Side-chain replacements in a minibinder against a Reichenbachiella response regulator

The target is a response regulator from Reichenbachiella sp.

Target sequence: MNQIDHVLLVDDDVPTNFIHEVILKKTNRFKQIGSVLSATEALDYLQVSRPNLIFLDINMPALSGWDFIDQFRSLPLEQKENIVIIMLSTSMDPKDRQRAQICSEIQEFVSKPISVEKVEDILVSHF

Starting binder sequence: DEDEDLDVDELEEEYREALENTDNPDDQEYLKAAWKIFREYYEEMRREAGYNPEEARRLYRAFKELIRRYARKR

This is the structural model for those sequences.
């Protein structure tokens, strides 16, 4: 039914990226799972690849998930089109949630770690 | 390092200590969820005929590092 070709994990925490990779693999909904450790690497990734879905951590050193969003906005439309961005945090800080709600680039604000059930819900809702 | 790599009983002890030392409820819930994922995936891998030792070591190391981060935070 729903075939998602490509998901990108963006989180500076290596263990979290691996745990999420395990979860995404268990869904059997993704042909390709990429992971990067920084906002800069994520932007570089978008120069050569078109993921359909990005899981984006807020709190990263140097450039935050919010800094990524600001730079993502500046990308050519063809590099941004049809990408679902889900923002992740361990904390459900109301300020971050409210900021995500008014940001058109972000489709949901979700707590870490993501679950198989939550991934399936995201796919139904946004794909 | 890989010969010590899959002592899950030792890892569980480390996890429980980290959980006891974690005061932040959000961090507690994250650690609990991560442990559940590790255990479920580890048990699944043990039952499969195509056991992948490289992936098992990666999972073990990832979770061990996560535990150590919480131990350092206190």
């Amino acid at each position: 039914m729903n075939q998602i070709d490509h998901v990108l994990l963006v989180d500076d925490d290596v263990p979290t990226n691996f745990i999420h990779e395990v979860i995404l693999k268990k869904t059997n909904r993704f042909k390709q799972i990429g992971s990067v450790l920084s906002a800069t690497e994520a932007l570089d990734y978008l120069q050569v690849s078109r993921p359909n879905l990005i899981f984006l951590d807020i709190n990263m050193p140097a450039l935050s998930g919010w800094d990524f969003i600001d730079q993502f906005r500046s990308l050519p439309l063809e590099q941004k089109e049809n990408i679902v961005i889900i923002m992740l945090s361990t904390s459900m800080d109301p300020k971050d949630r409210q900021r995500a709600q008014i940001c058109s680039e972000i489709q949901e604000f979700v707590s870490k770690p993501i679950s198989v059930e939550k991934v399936e819900d995201i796919l139904v809702s946004h794909f | 390092d890989e010969d010590e790599d899959l002592d899950v009983d030792e890892l569980e002890e480390e996890y429980r200590e980290a959980l006891e030392n974690t005061d932040n409820p959000d961090d507690q819930e994250y650690l609990k969820a991560a442990w559940k994922i590790f255990r479920e995936y580890y048990e699944e891998m043990r039952r499969e005929a195509g056991y992948n030792p490289e992936e098992a070591r990666r999972l073990y190391r990832a979770f061990k590092e996560l535990i150590r981060r919480y131990a350092r935070k206190r």

All structures and binding effects described here come from computation rather than experiment.

The first step changes binder tyrosine 30 to threonine, tyrosine 41 to glycine and arginine 69 to glutamate, and is predicted to be harmful. In the starting binder, Tyr30 of helix 2 hydrogen-bonds to target Thr16 and lies against Thr90, Lys112 and Pro113. Binder Tyr41 covers target Val22, and Arg69 of helix 3 forms a salt bridge with target Asp13. The variant has no reliable bound model, but lost ring surface and charge repulsion are plausible causes.

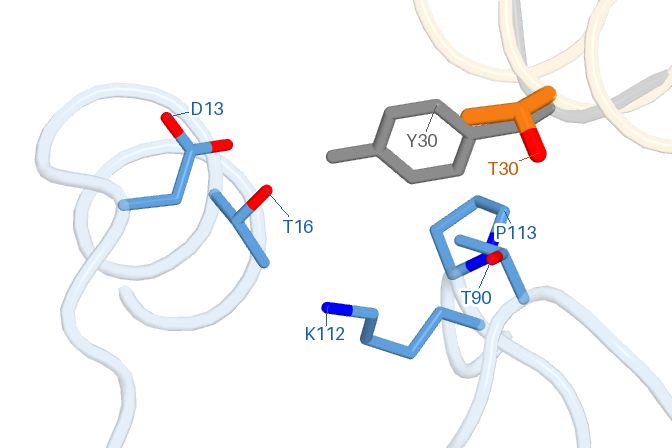
Tyrosine 30 to threonine, overlaid on the earlier pose, with the old side chain gray, the new one orange, and target Asp13, Thr16, Thr90, Lys112 and Pro113 blue. Throughout, dashed lines are the polar contacts of just the one model drawn; the discussion ignores those that don't recur across predictions.

Alanine 34 to glycine, tyrosine 41 to methionine and arginine 69 to phenylalanine are together predicted to be harmful. Binder Ala34 only grazes target Pro113, but glycine may loosen helix 2, and phenylalanine cannot keep the salt bridge. The variant's placement is again uncertain.

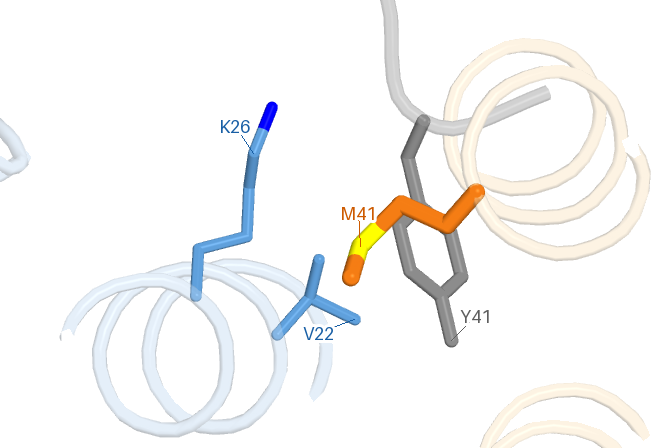
Tyrosine 41 to methionine, beside target Val22 and Lys26.

Pairing tyrosine 30 to leucine with arginine 69 to phenylalanine is predicted to be harmful. The binder gives up both the ring against target Pro113 and the charge facing target Asp13, and no dependable complex emerges to show which matters more.

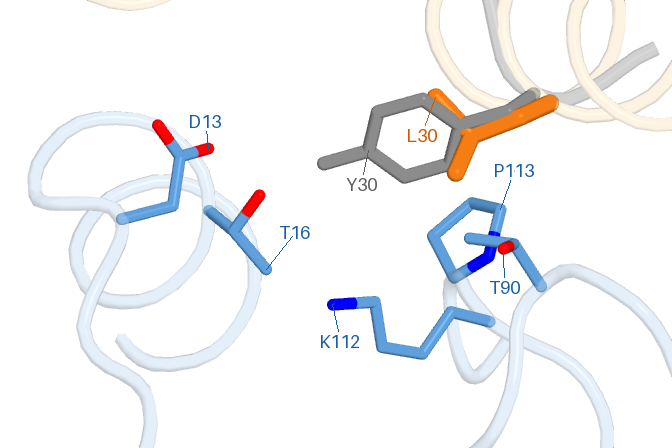
Tyrosine 30 to leucine, among target Asp13, Thr16, Thr90, Lys112 and Pro113.

The next step combines tyrosine 30 to leucine, leucine 59 to phenylalanine and leucine 66 to valine, with a harmful predicted effect. In helix 3, Leu59 originally rests on target Phe18, while Leu66 just reaches target Pro15 and Ile19. Packing may suffer on both helices, although the new contacts cannot be assigned.

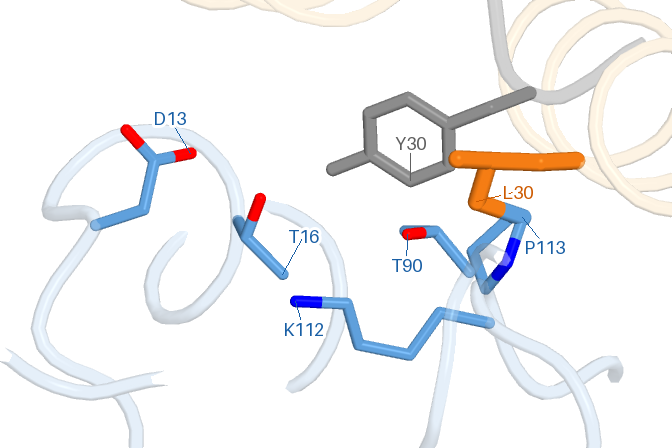
Tyrosine 30 to leucine, near target Thr16, Thr90, Lys112 and Pro113.

Glutamate 29 to arginine, tyrosine 30 to phenylalanine and arginine 47 to alanine are jointly predicted to be helpful. Binder Phe30 loses the hydrogen bond to target Thr16 but still lies against Thr90, Lys112 and Pro113, suggesting that the ring matters more than the hydroxyl. Binder positions 29, in helix 2, and 47, in a loop, make no lasting target contact before or after. The credit cannot be divided, and all three replacements enter the parent sequence, the best design so far, on which further changes are made.

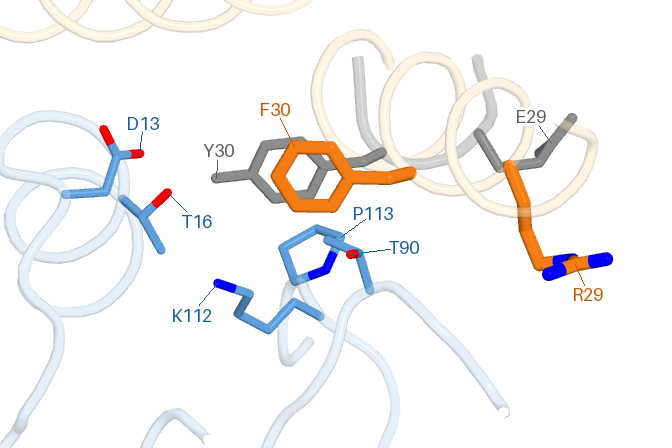
Tyrosine 30 to phenylalanine and glutamate 29 to arginine, with target Thr16, Thr90, Lys112 and Pro113.

Against this parent sequence, phenylalanine 30 to leucine with glutamate 55 to leucine is predicted to be very harmful. Glu55 of helix 3 only brushes target Phe18 and Lys25 beforehand, and the variant cannot be placed reliably. Branched leucine may be a poor substitute for the flat ring of binder Phe30, though both are nonpolar.

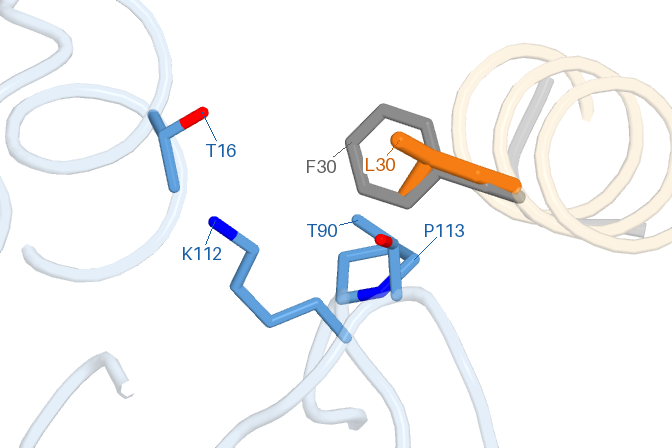
Phenylalanine 30 to leucine, among target Thr16, Thr90, Lys112 and Pro113.

For phenylalanine 30 to glutamate with arginine 58 to glutamine, the predicted effect is severely harmful. Glutamate offers charge where a ring met target Pro113, and glutamine shortens a helix 3 side chain that lay on target Phe18. The bound arrangement is unresolved, but any attraction to target Lys112 apparently fails to compensate.

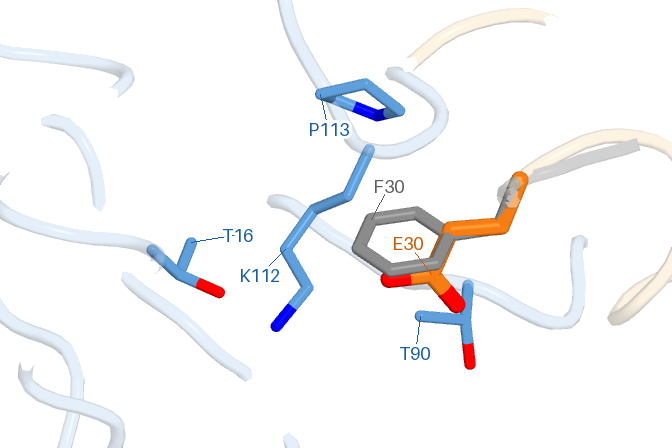
Phenylalanine 30 to glutamate, near target Thr16, Thr90, Lys112 and Pro113.

Changing glutamate 44 to glutamine, arginine 58 to asparagine and alanine 62 to isoleucine is predicted to be very harmful. Neutral glutamine cannot reproduce the salt bridge from Glu44 of helix 2 to target Lys26. Ala62 of helix 3 fits against target Pro15 and Phe18, where isoleucine may be too bulky. There is no trustworthy model of the variant complex to check either explanation.

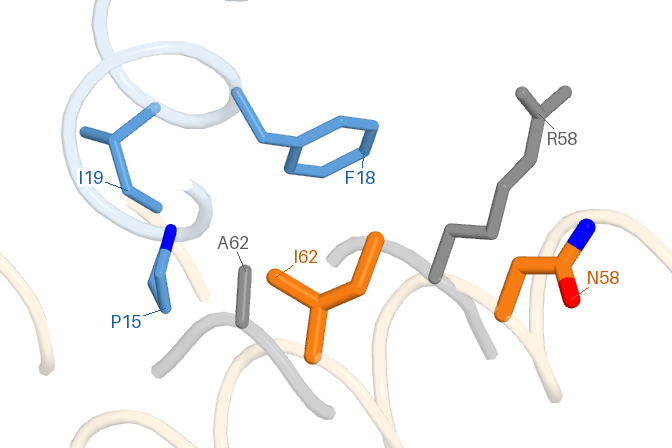
Alanine 62 to isoleucine and arginine 58 to asparagine, beside target Pro15, Phe18 and Ile19.

Alanine 34 to valine with glutamate 44 to phenylalanine is predicted to be harmful. Binder Val34 now presses on target Pro113, and binder Leu66 settles onto target Ile19. However, Phe44 finds no stable partner in place of the salt bridge to target Lys26, and binder Ala62 leaves target Phe18. The losses appear to outweigh the added nonpolar contact.

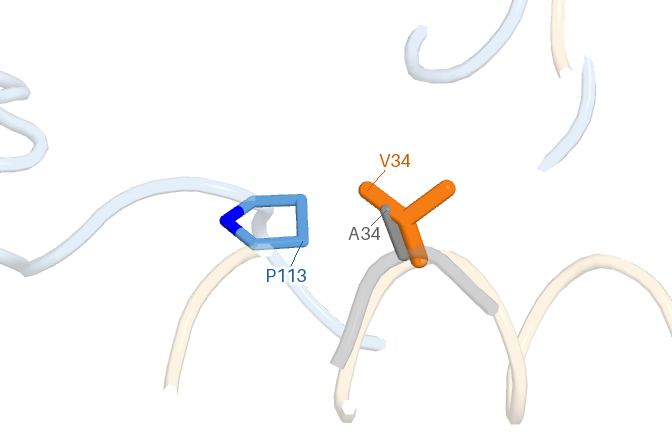
Alanine 34 to valine, next to target Pro113.

The following step, tyrosine 41 to aspartate with leucine 59 to isoleucine, is predicted to be harmful. In the parent sequence, Tyr41 spans target Val22, Ile23 and Lys26; aspartate keeps Val22, gives up Ile23 and forms a salt bridge with Lys26. Binder Ile59 adds target Val22 to its contact with Phe18, and binder Phe63 meets target Ile19. These reasonable contacts do not explain the decline.

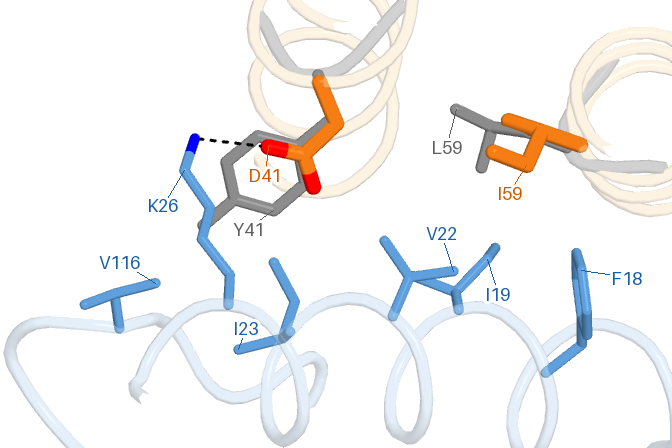
Tyrosine 41 to aspartate and leucine 59 to isoleucine, with target Phe18, Ile19, Val22, Ile23 and Lys26.

Aspartate 27 to histidine and glutamate 40 to aspartate, made together in helix 2, are predicted to be helpful. Binder Asp27 only skims target Thr90, while histidine makes no persistent contact, nor does either acid at position 40. The contacts leave the gain unexplained. Both replacements join the parent sequence.

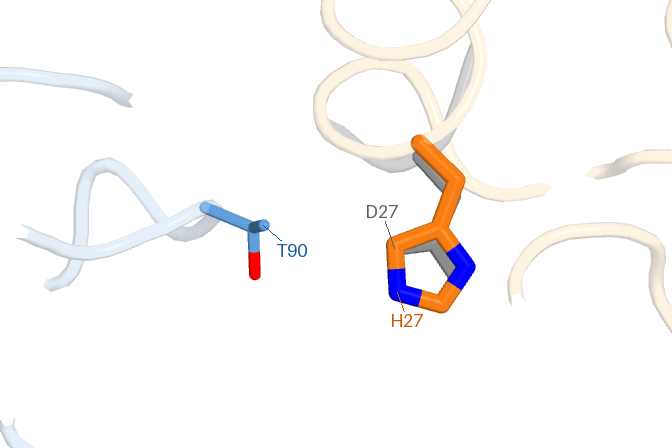
Aspartate 27 to histidine, with target Thr90.

The combination of methionine 45 to isoleucine, leucine 59 to methionine and arginine 69 to tyrosine is predicted to be very harmful. Binder Met59 stays on target Phe18, but Ile45 in helix 2 loses methionine's contact with target Val22. Tyr69 keeps neither arginine's salt bridge to target Asp13 nor its packing against Asp13 and Pro15. Reach at position 45 and charge at position 69 may both matter.

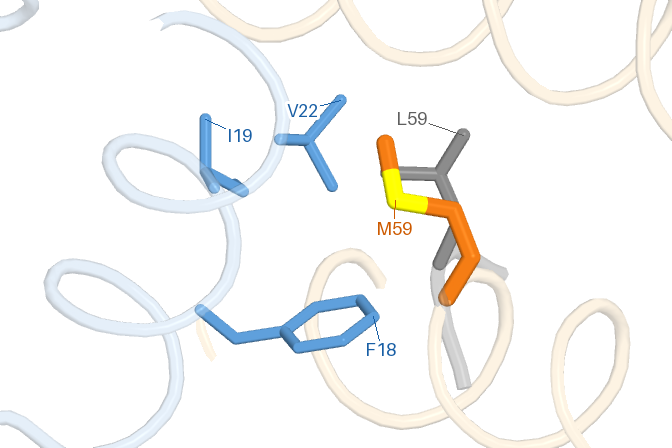
Leucine 59 to methionine, beside target Phe18, Ile19 and Val22.

With phenylalanine 30 to leucine, tyrosine 41 to tryptophan and glutamate 55 to valine, the predicted effect is strongly harmful. The step removes the ring facing target Pro113, enlarges the one at target Val22, and shortens binder Glu55, which by now rests on target Phe18. Like the other variants carrying Leu30, this one has no well-defined bound position, though leucine is never tested alone.

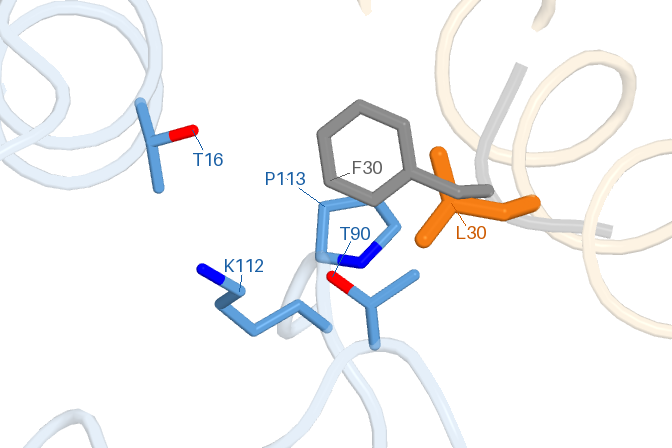
Phenylalanine 30 to leucine, with target Thr16, Thr90, Lys112 and Pro113.

Aspartate 26 to leucine, on its own, is predicted to be very harmful. Asp26 of helix 2 sits against Thr90 and Ser91 in a target loop. Their hydroxyl groups probably suit a small polar neighbor better than a larger hydrocarbon, although the variant's own contacts remain uncertain.

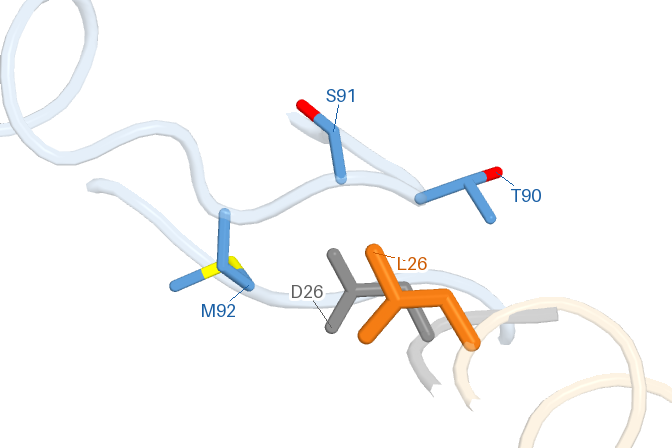
Aspartate 26 to leucine, near target Thr90, Ser91 and Met92.

Glutamate 55 to arginine is predicted to be harmless, leaving the design about level. Glutamate's contact with target Phe18 gives way to a positive charge near target Lys25. The expected repulsion has little apparent cost, perhaps because both side chains are flexible and screened by water. The parent sequence keeps Glu55.

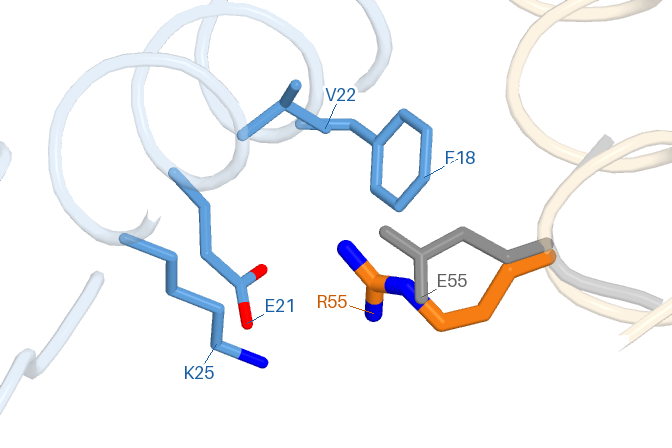
Glutamate 55 to arginine, with target Phe18, Glu21, Val22 and Lys25.

The single replacement of tyrosine 41 to asparagine is predicted to be helpful. Binder Asn41 gives up target Ile23, retains Val22 and hydrogen-bonds to Lys26, while binder Glu55 gains a salt bridge with target Lys25. A compact, neutral amide may suit this border between nonpolar and charged surface. Aspartate, similar in size, belonged to a harmful pair, so either its charge or the accompanying Ile59 may account for the difference. Asn41 passes into the parent sequence.

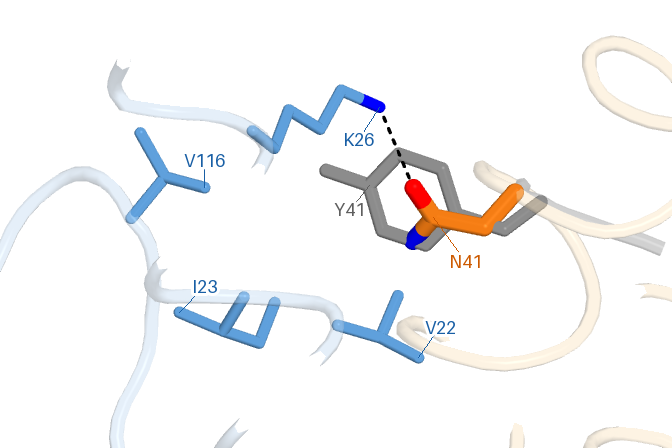
Tyrosine 41 to asparagine, among target Val22, Ile23, Lys26 and Val116.

For alanine 33 to glycine, the predicted effect is essentially neutral. This helix 2 position loses most of its contact with target Pro113. Possibly in compensation, binder Asp40 gains a backbone hydrogen bond with target Lys26, and binder Tyr70 comes against target Thr90. The parent sequence retains Ala33.

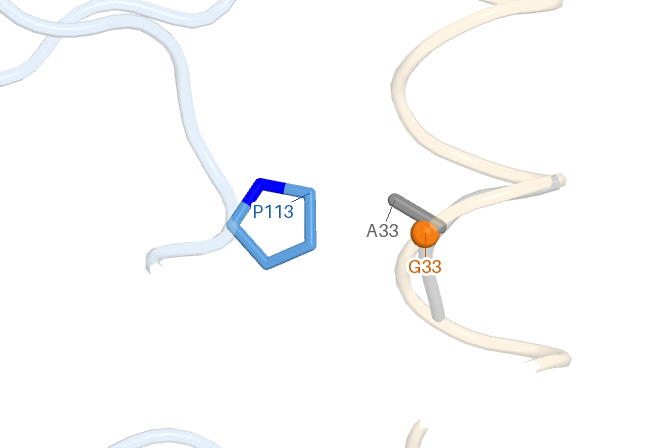
Alanine 33 to glycine, next to target Pro113.

The best design overall carries aspartate 27 to histidine, glutamate 29 to arginine, tyrosine 30 to phenylalanine, glutamate 40 to aspartate, tyrosine 41 to asparagine and arginine 47 to alanine. It is predicted to be far better than the starting binder, and its interface is modelled with confidence.

Final binder sequence: DEDEDLDVDELEEEYREALENTDNPDHQRFLKAAWKIFRDNYEEMRAEAGYNPEEARRLYRAFKELIRRYARKR

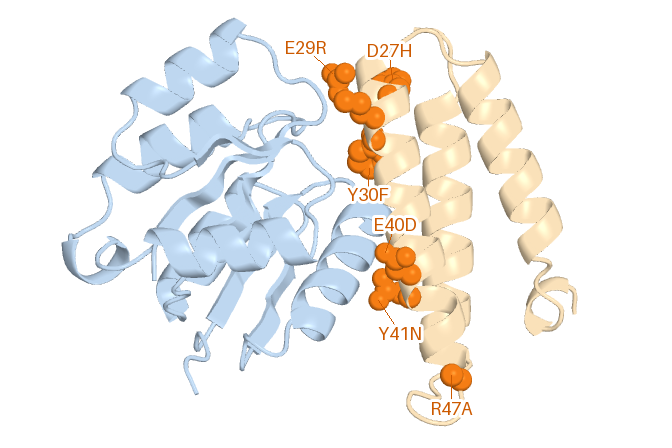
The whole final complex, with the target pale blue, the binder pale orange and the side chains that differ from the start as orange spheres.

Against this target, the predictions favor a nonpolar center with polar partners around it. On binder helix 2, this means phenylalanine at position 30 against target Thr90, Lys112 and Pro113, a small residue at 33, and the long Met45 on target Val22. Binder Ile37, never varied, covers target Ile19, Ile23 and Pro113. On helix 3, Arg58 and Leu59 lie on target Phe18, while Ala62, Glu65 and Leu66 surround target Pro15.

Around this center, the favored design sets binder Asp26 to hydrogen-bond with target Ser91, Tyr70 with target Thr90, and Asn41 with target Lys26. Salt bridges join binder Glu44 to target Lys26, Arg69 to target Asp13 and, less critically, Glu55 to target Lys25. The clearest replacement to avoid is leucine at position 26. On the evidence of combined replacements only, the predictions also disfavor losing the ring at 30, removing the charges at 44 and 69, shortening 45 or 58, and adding bulk at 62.